A tryptophan on a helix of the target, an AlpA family phage regulatory protein from Janthinobacterium sp. FT68W, marked a binding site otherwise rich in arginine and lysine. The binder was a nanobody. All structures and binding changes here were a model's predictions, not observations.

Target sequence: MHDTKDHSVLRLPASAKKMGRANSTYWQDVKNGTVPPAIRLGKRSVGWLLAELDAILAARALASRTNTPLDIKLFVSILAGPRLSLKKCNETTEGVENV

Starting nanobody: EVKLVESGGGLVQPGGSLRLSCAASGSLSDFVLMGWYRQTPGKQRDLVADIIYDRDTRYGDSVKGRFTISRDNTKNTVYLQMNSLKPEDTAVYYCYGEDYDDDEYWGQGTQVTVSS

Structure prediction before any mutation:
């Protein structure tokens, strides 16, 4: 599970370009939850994981080509994993109850 | 053009409090990151606190628990509440912002002096 290639990080203009969006539109998408939250890269830098953006593009392309609906906000919430999955839902399907 | 304008600096006794404000002026720009750095003579600017959008905050180790950053996104304004001030907090405090074009903005700085 240690794949170093998937940890490439893009700054906002490069991320927006990759997604085919103007910078301001991309930022609005982040605030609306249709793109994952930024990660901190250092003192004054934020960015986005290339692998997560690729996954979003692949999901959108598949949905479009198969004419199936896509809940993009849910998909993004899964990609953001640690910020969302740490609290509770980790163990619901196993029938295990915990604190 | 966009400019950052600080206010709220001044002289205060040890143990006192100050509230700094920084507002973006000029054309409308949406900032991804806003925050505060401080500088003493002969040293580089050090992070005091920053905030991404309105929720993801980070603090320098020496100010954790004493300083609180907050942001009013409707006004592109960031605030720094400084409590329990110490002589070591004496510095010029600079507002910083980064917009969605990756452009960096710095304010002119405001002096904070903690001395009896």
């Amino acid at each position: 599970m240690h794949d170093t290639k998937d940890h490439s990080v893009l700054r906002l203009p490069a991320s927006a370009k990759k997604m085919g969006r103007a910078n301001s539109t991309y930022w609005q998408d982040v605030k609306n939850g249709t793109v994952p939250p930024a990660i901190r890269l250092g003192k004054r830098s934020v960015g986005w994981l290339l692998a997560e953006l690729d996954a979003i593009l692949a999901a959108r392309a598949l949905a479009s080509r198969t004419n199936t609906p896509l809940d993009i906000k849910l998909f993004v919430s899964i990609l953001a994993g640690p910020r969302l999955s740490l609290k509770k839902c980790n163990e619901t399907t196993e029938g295990v109850e915990n604190v | 053009e966009v400019k950052l304008v600080e206010s709220g600096g001044g002289l205060v006794q040890p143990g006192g409090s100050l509230r700094l404000s920084c507002a973006a002026s000029g054309s409308l720009s949406d900032f991804v990151l806003m925050g505060w750095y401080r500088q003493t003579p002969g040293k580089q600017r050090d992070l005091v606190a920053d905030i991404i959008y309105d929720r993801d905050t980070r603090y320098g180790d020496s100010v954790k628990g004493r300083f609180t950053i907050s942001r009013d996104n409707t006004k592109n304004t960031v605030y720094l509440q400084m409590n329990s001030l110490k002589p070591e907090d004496t510095a010029v405090y600079y507002c910083y912002g980064e917009d969605y074009d990756d452009d960096e903005y710095w304010g002119q700085g405001t002096q904070v002096t903690v001395s009896s």

Residues are numbered sequentially along each chain, not by an antibody scheme, and all mutations were in the binder. Initially, binder V32, Y53 and Y100 touched target W27, CDR2 met target R40, and acidic CDR3 residues paired with target R11 and R44. Each trial was built on the best design so far, called the current lead.

In trial 1, after S29D, I52L, D56R and D101N, the binder showed a predicted gain in affinity and became the current lead. In CDR2, R56 gave up the salt bridge to target R40 but hydrogen-bonded to the backbone of target A38, as Y53 now did too. L52 kept target R40 but left V46, and N101 still bonded to target N23. As the binder repositioned, CDR1's D29 made backbone hydrogen bonds to target W27 and K31, while binder D30 lost its bonds to them. No single mutation could be credited.

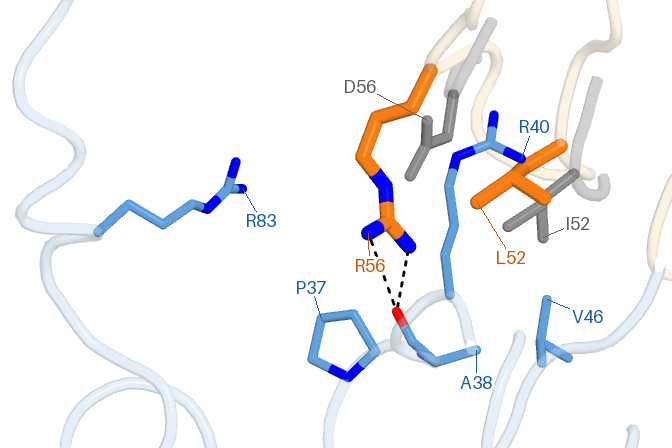
D56R and I52L near target A38, R40 and V46, with old side chains gray, new ones orange and target residues blue. In every panel, a dashed line is a polar contact in that particular model; the description keeps to bonds found in a majority of the models.

I'd call trial 2, R58E with Y96H, a predicted winner, and both were carried forward. Position 58 in CDR2 had held a positive charge beside target R40. Glutamate removed that repulsion, which plausibly outweighed a lost hydrogen bond to the backbone of target G42. H96 stayed against target R44, though without tyrosine's hydrogen bond to its backbone.

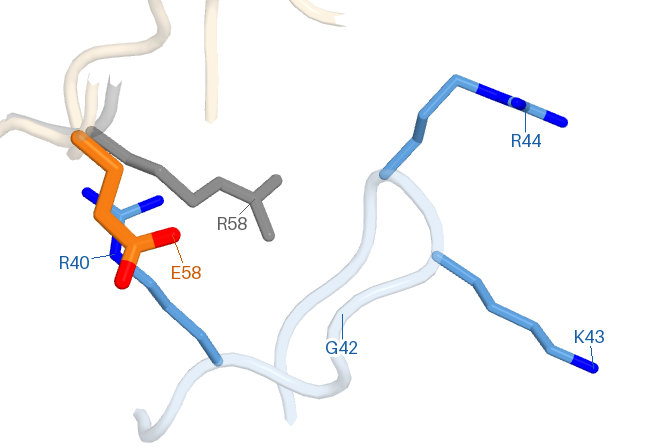
R58E near target R40, G42 and K43.

Given T57S and Y100F in trial 3, the binder was expected to bind no differently, so the current lead stood. Position 57 only grazed target R40 either way. In CDR3, phenylalanine kept tyrosine's contacts with target L12, N23, S24 and W27, suggesting that the hydroxyl was dispensable.

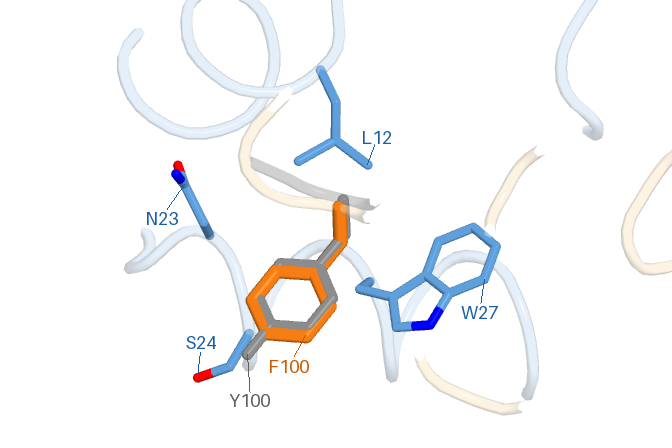
Y100F among target L12, N23, S24 and W27.

Engineered into the current lead in trial 4, Y53H and E58R greatly loosened predicted binding and were dropped. Histidine kept target W27 but lost V30 and A38. Arginine bonded to the backbone of target G42 and K43, yet put like charge beside R40 again. This trial alone could not separate the two effects.

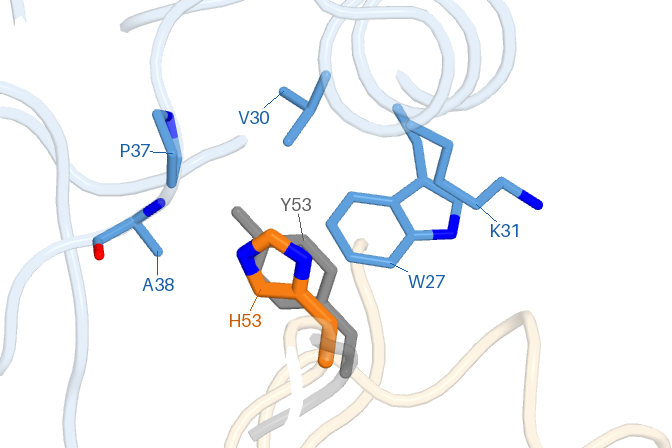
Y53H near target W27, V30 and A38.

In trial 5, L33I, Y53T, D54W and R56S brought a large predicted loss in affinity and were discarded. W54 spread across target W27, V30, P37 and A38, but T53 and S56 both lost their bonds to the A38 backbone, and I33 left target R44. The binder also shifted. A big new hydrophobic contact apparently could not make up for the rest.

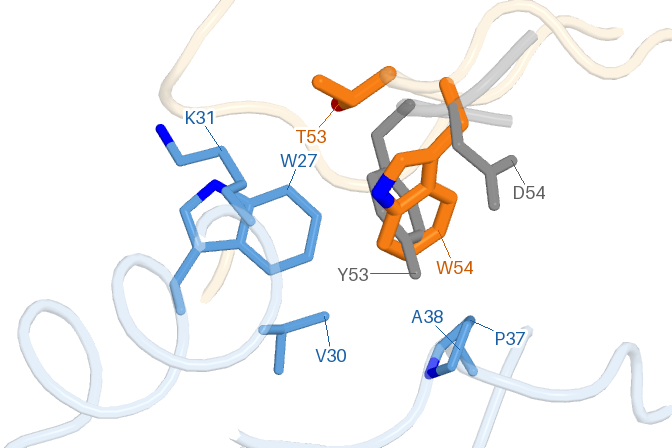
Y53T and D54W near target W27, V30, P37 and A38.

I'd call trial 6, with L52I, Y53F, E58P and Y100W, a heavy loser in the model, and none was kept. No reliable bound arrangement emerged, so contacts cannot explain the result. Proline might have distorted CDR2, or tryptophan crowded the space beside target W27.

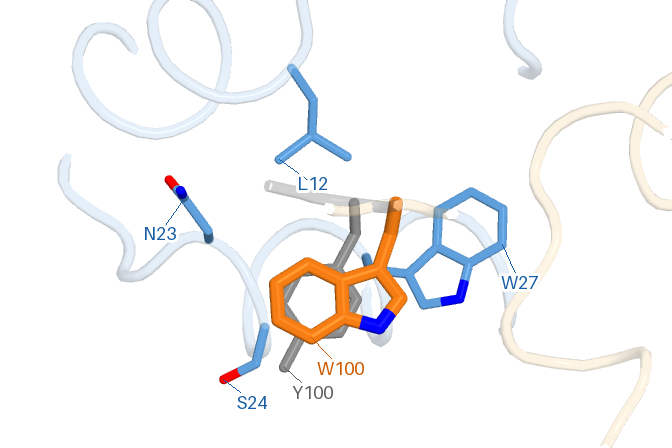
Y100W with target L12, N23, S24 and W27.

Given Y53H and E98L in trial 7, the binder was predicted to bind better and became the current lead. H53 gave up target V30 and A38 and lay against W27 and K31. In CDR3, L98 traded a salt bridge with target R11 for packing against S45, so even this basic surface did not need an acid everywhere. Since Y53H also appeared in trial 4, E58R was the likelier cause of that loss.

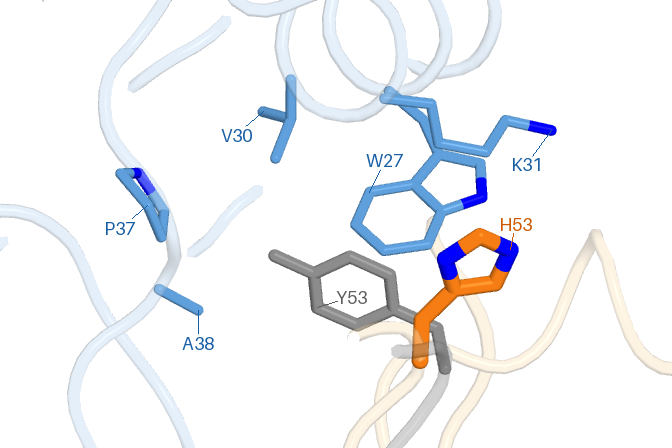
Y53H near target W27, V30, K31 and A38.

In trial 8, L98M and D102Y greatly weakened predicted binding and were set aside. The model could not place the variant with confidence. Binder D102 had touched target P13 and formed a salt bridge with R11, and removing that charge was a plausible but unisolated cause.

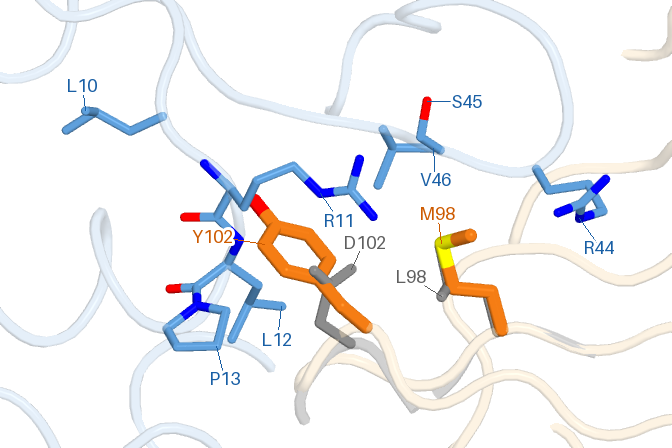
D102Y and L98M near target R11, P13 and S45, laid onto the earlier design's pose.

After L33T and T57I in trial 9, predicted affinity fell sharply, leaving the current lead in place. In CDR1, leucine had rested against target R44 and V46, whereas the shorter, polar threonine scarcely reached V46. Position 57 remained peripheral, so lost packing at 33 was the likelier explanation.

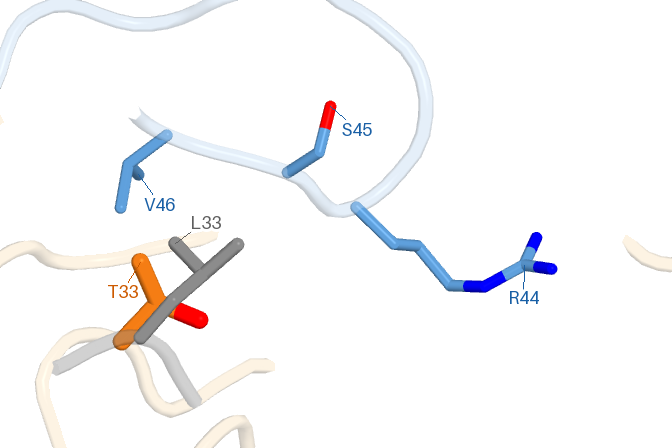
L33T near target R44, S45 and V46.

I'd call trial 10, the reversions L52I and H96Y, a predicted loser, and neither was retained. The two positions still touched target R40 and R44, respectively. However, the binder moved, H53 lost target K31, and R56 lost its backbone hydrogen bond to target R40. The cost may have arisen at these other positions.

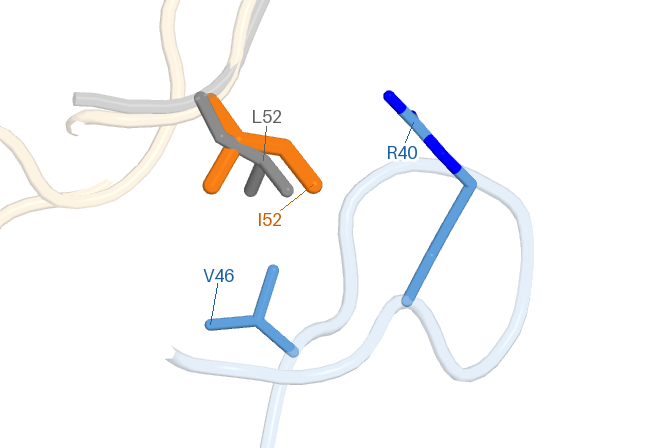
L52I beside target R40 and V46.

Given L52I and L98N in trial 11, the binder was expected to bind worse, and the pair was dropped. Isoleucine added contact with target V46, but asparagine only brushed target S45, where leucine had packed. Either lost nonpolar packing at 98 or isoleucine's branching near the backbone could have been responsible.

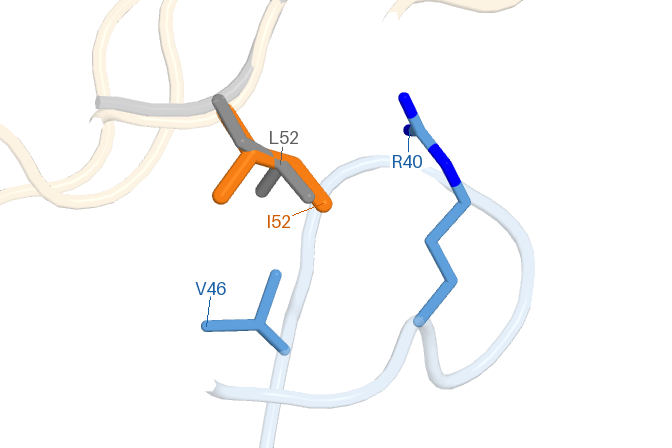
L52I with target R40 and V46.

In trial 12, D29S and V32P preserved predicted binding without displacing the current lead. Serine kept the hydrogen bonds to target W27 and K31, as suits bonds made through the binder's backbone. Proline still touched target W27, and losing V46 had no evident cost.

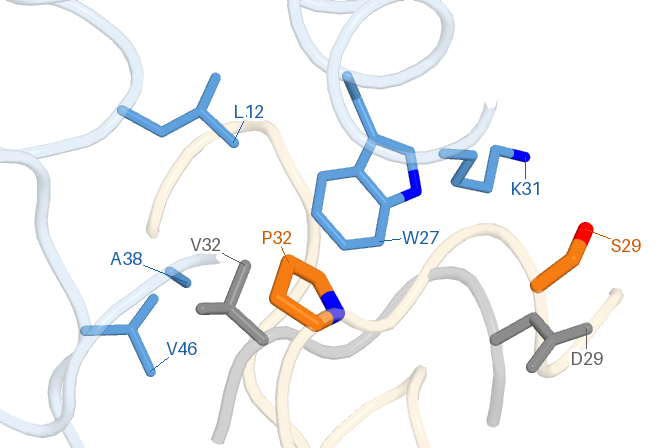
V32P and D29S near target W27, K31 and V46.

After D29S and Y100K in trial 13, the binder lost predicted affinity, and neither was adopted. D29S had just been tolerated, which pointed to the lysine. It kept target S24 and W27 but lost L12 and N23, probably because a slender, charged chain filled this space less well than a ring.

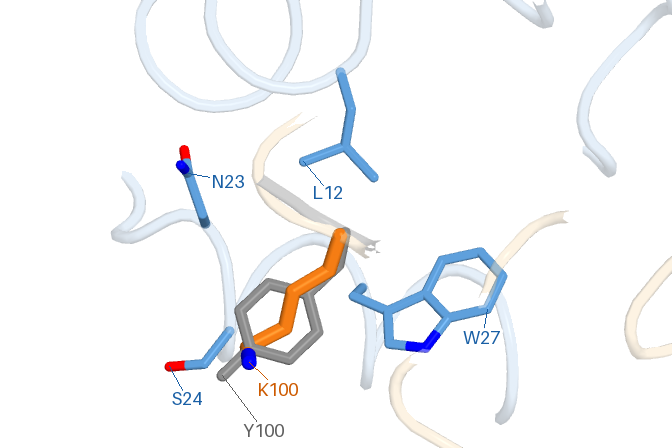
Y100K among target L12, N23, S24 and W27.

I'd call trial 14, with H53E, L98S, D102Q and E104L, a severe predicted loser, and it too was discarded. There was no trustworthy complex to inspect. The mutations removed the acids paired with target R11 and R44 and replaced side chains touching target W27 and S45, so blame could not be apportioned.

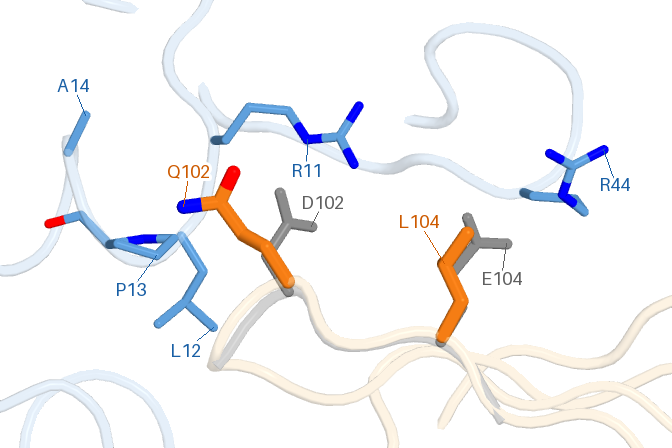
D102Q and E104L near target R11, P13 and R44, laid onto the earlier design's pose.

Given I51Q and H53N in trial 15, the binder was predicted to bind about equally well, and the current lead stayed. Position 51 remained at the fringe of target R40. Asparagine kept target W27 while losing K31, suggesting that position 53 did not require a ring.

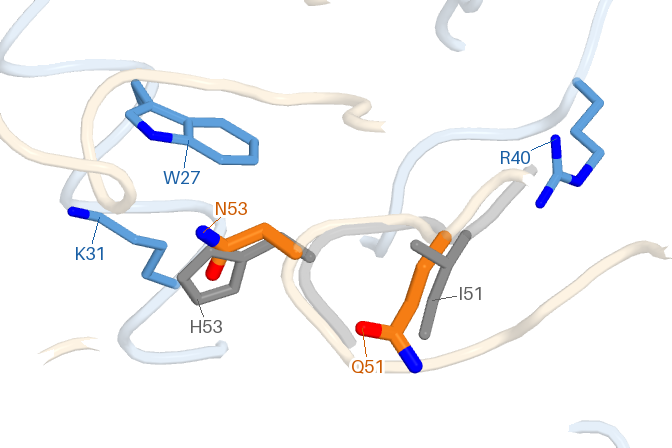
H53N and I51Q near target W27, K31 and R40.

In trial 16, L52W, E58D, Y100I and E104Q loosened predicted binding and were rejected. W52 added target A38, I39 and V46. D58 kept the salt bridge that E58 by now made with target R40, and I100 touched the same residues as tyrosine. Q104, however, reduced the salt bridge with target R44 to a hydrogen bond and packing. That lost charge may have mattered, though the contacts gave no firm explanation.

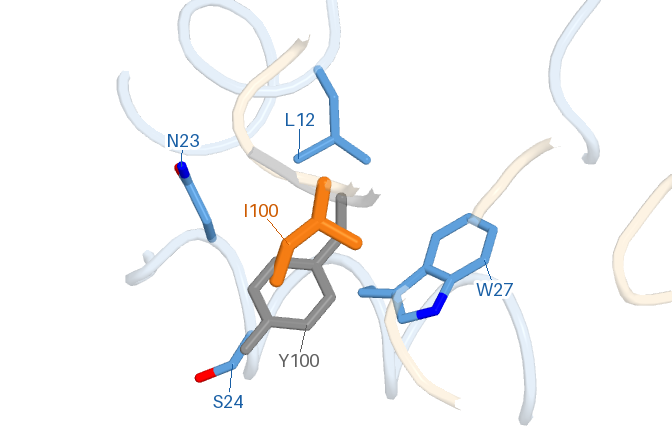
Y100I among target L12, N23, S24 and W27.

After L52S and E104D in trial 17, predicted affinity dropped steeply, and neither was kept. Aspartate maintained the salt bridge with target R44, while serine hardly reached target R40 and binder H53 lost target K31. Arginine has a nonpolar stem, and leucine's packing against it was probably the larger loss.

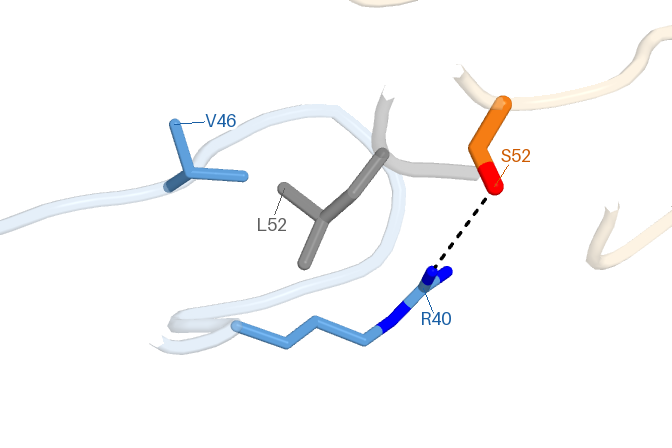
L52S beside target R40 and V46.

I'd call trial 18, with D29N, D50S, E58Q and L98V, a major predicted loser, and the current lead held. N29 kept its backbone bonds, but S50 and Q58 replaced both salt bridges to target R40 with hydrogen bonds, and V98 fell short of target S45. New framework contacts with target K43 apparently did not compensate.

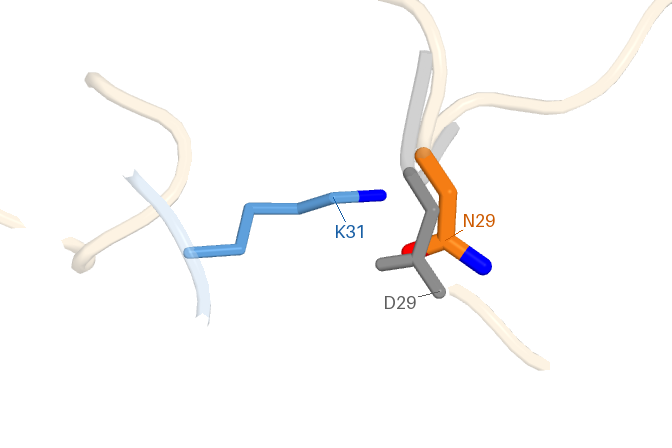
D29N beside target K31.

Given R56K and Y100P in trial 19, the binder was expected to bind worse, and both were dropped. Lysine lost the hydrogen bond to the backbone of target A38. Proline kept target L12 and W27 but no longer reached N23 or S24. Either loss could have contributed.

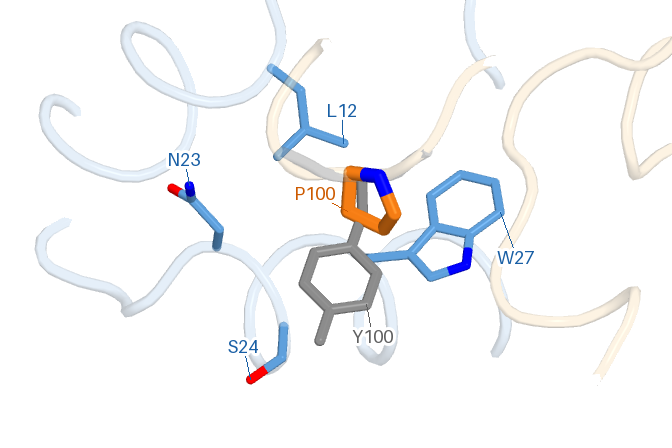
Y100P among target L12, N23, S24 and W27.

The best design overall came from trial 7 and was predicted to bind far better than the start, with a confidently modelled interface. It carried S29D, I52L, Y53H, D56R, R58E, Y96H, E98L and D101N.

Final nanobody: EVKLVESGGGLVQPGGSLRLSCAASGSLDDFVLMGWYRQTPGKQRDLVADILHDRRTEYGDSVKGRFTISRDNTKNTVYLQMNSLKPEDTAVYYCHGLDYNDDEYWGQGTQVTVSS

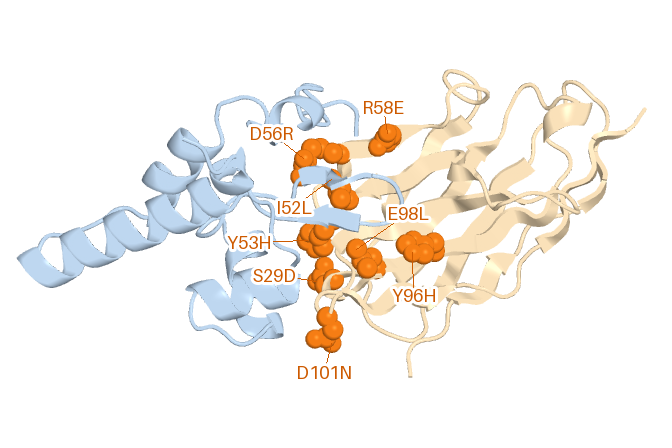
The whole final complex, with the target pale blue, the binder pale orange and side chains that differ from the start as orange spheres.

The predictions favored a binder that met the target's arginines with both charge and packing, although every trial changed several residues, so each preference remains an inference. Target R40 was best served by acids at binder positions 50 and 58 and leucine at 52, with R56 bonding to the nearby target backbone. Binder D102 suited target R11, while an acid at 104, L33 and H96 suited target R44. Leucine at 98 was favored against target S45. Beside target W27, the model preferred tyrosine or phenylalanine at 100, and allowed more latitude at 29, 32 and 53. It argued against positive charge at 58, small polar residues at 33 or 52, lysine or proline at 100, and neutralizing the acids at 50, 58, 102 and 104.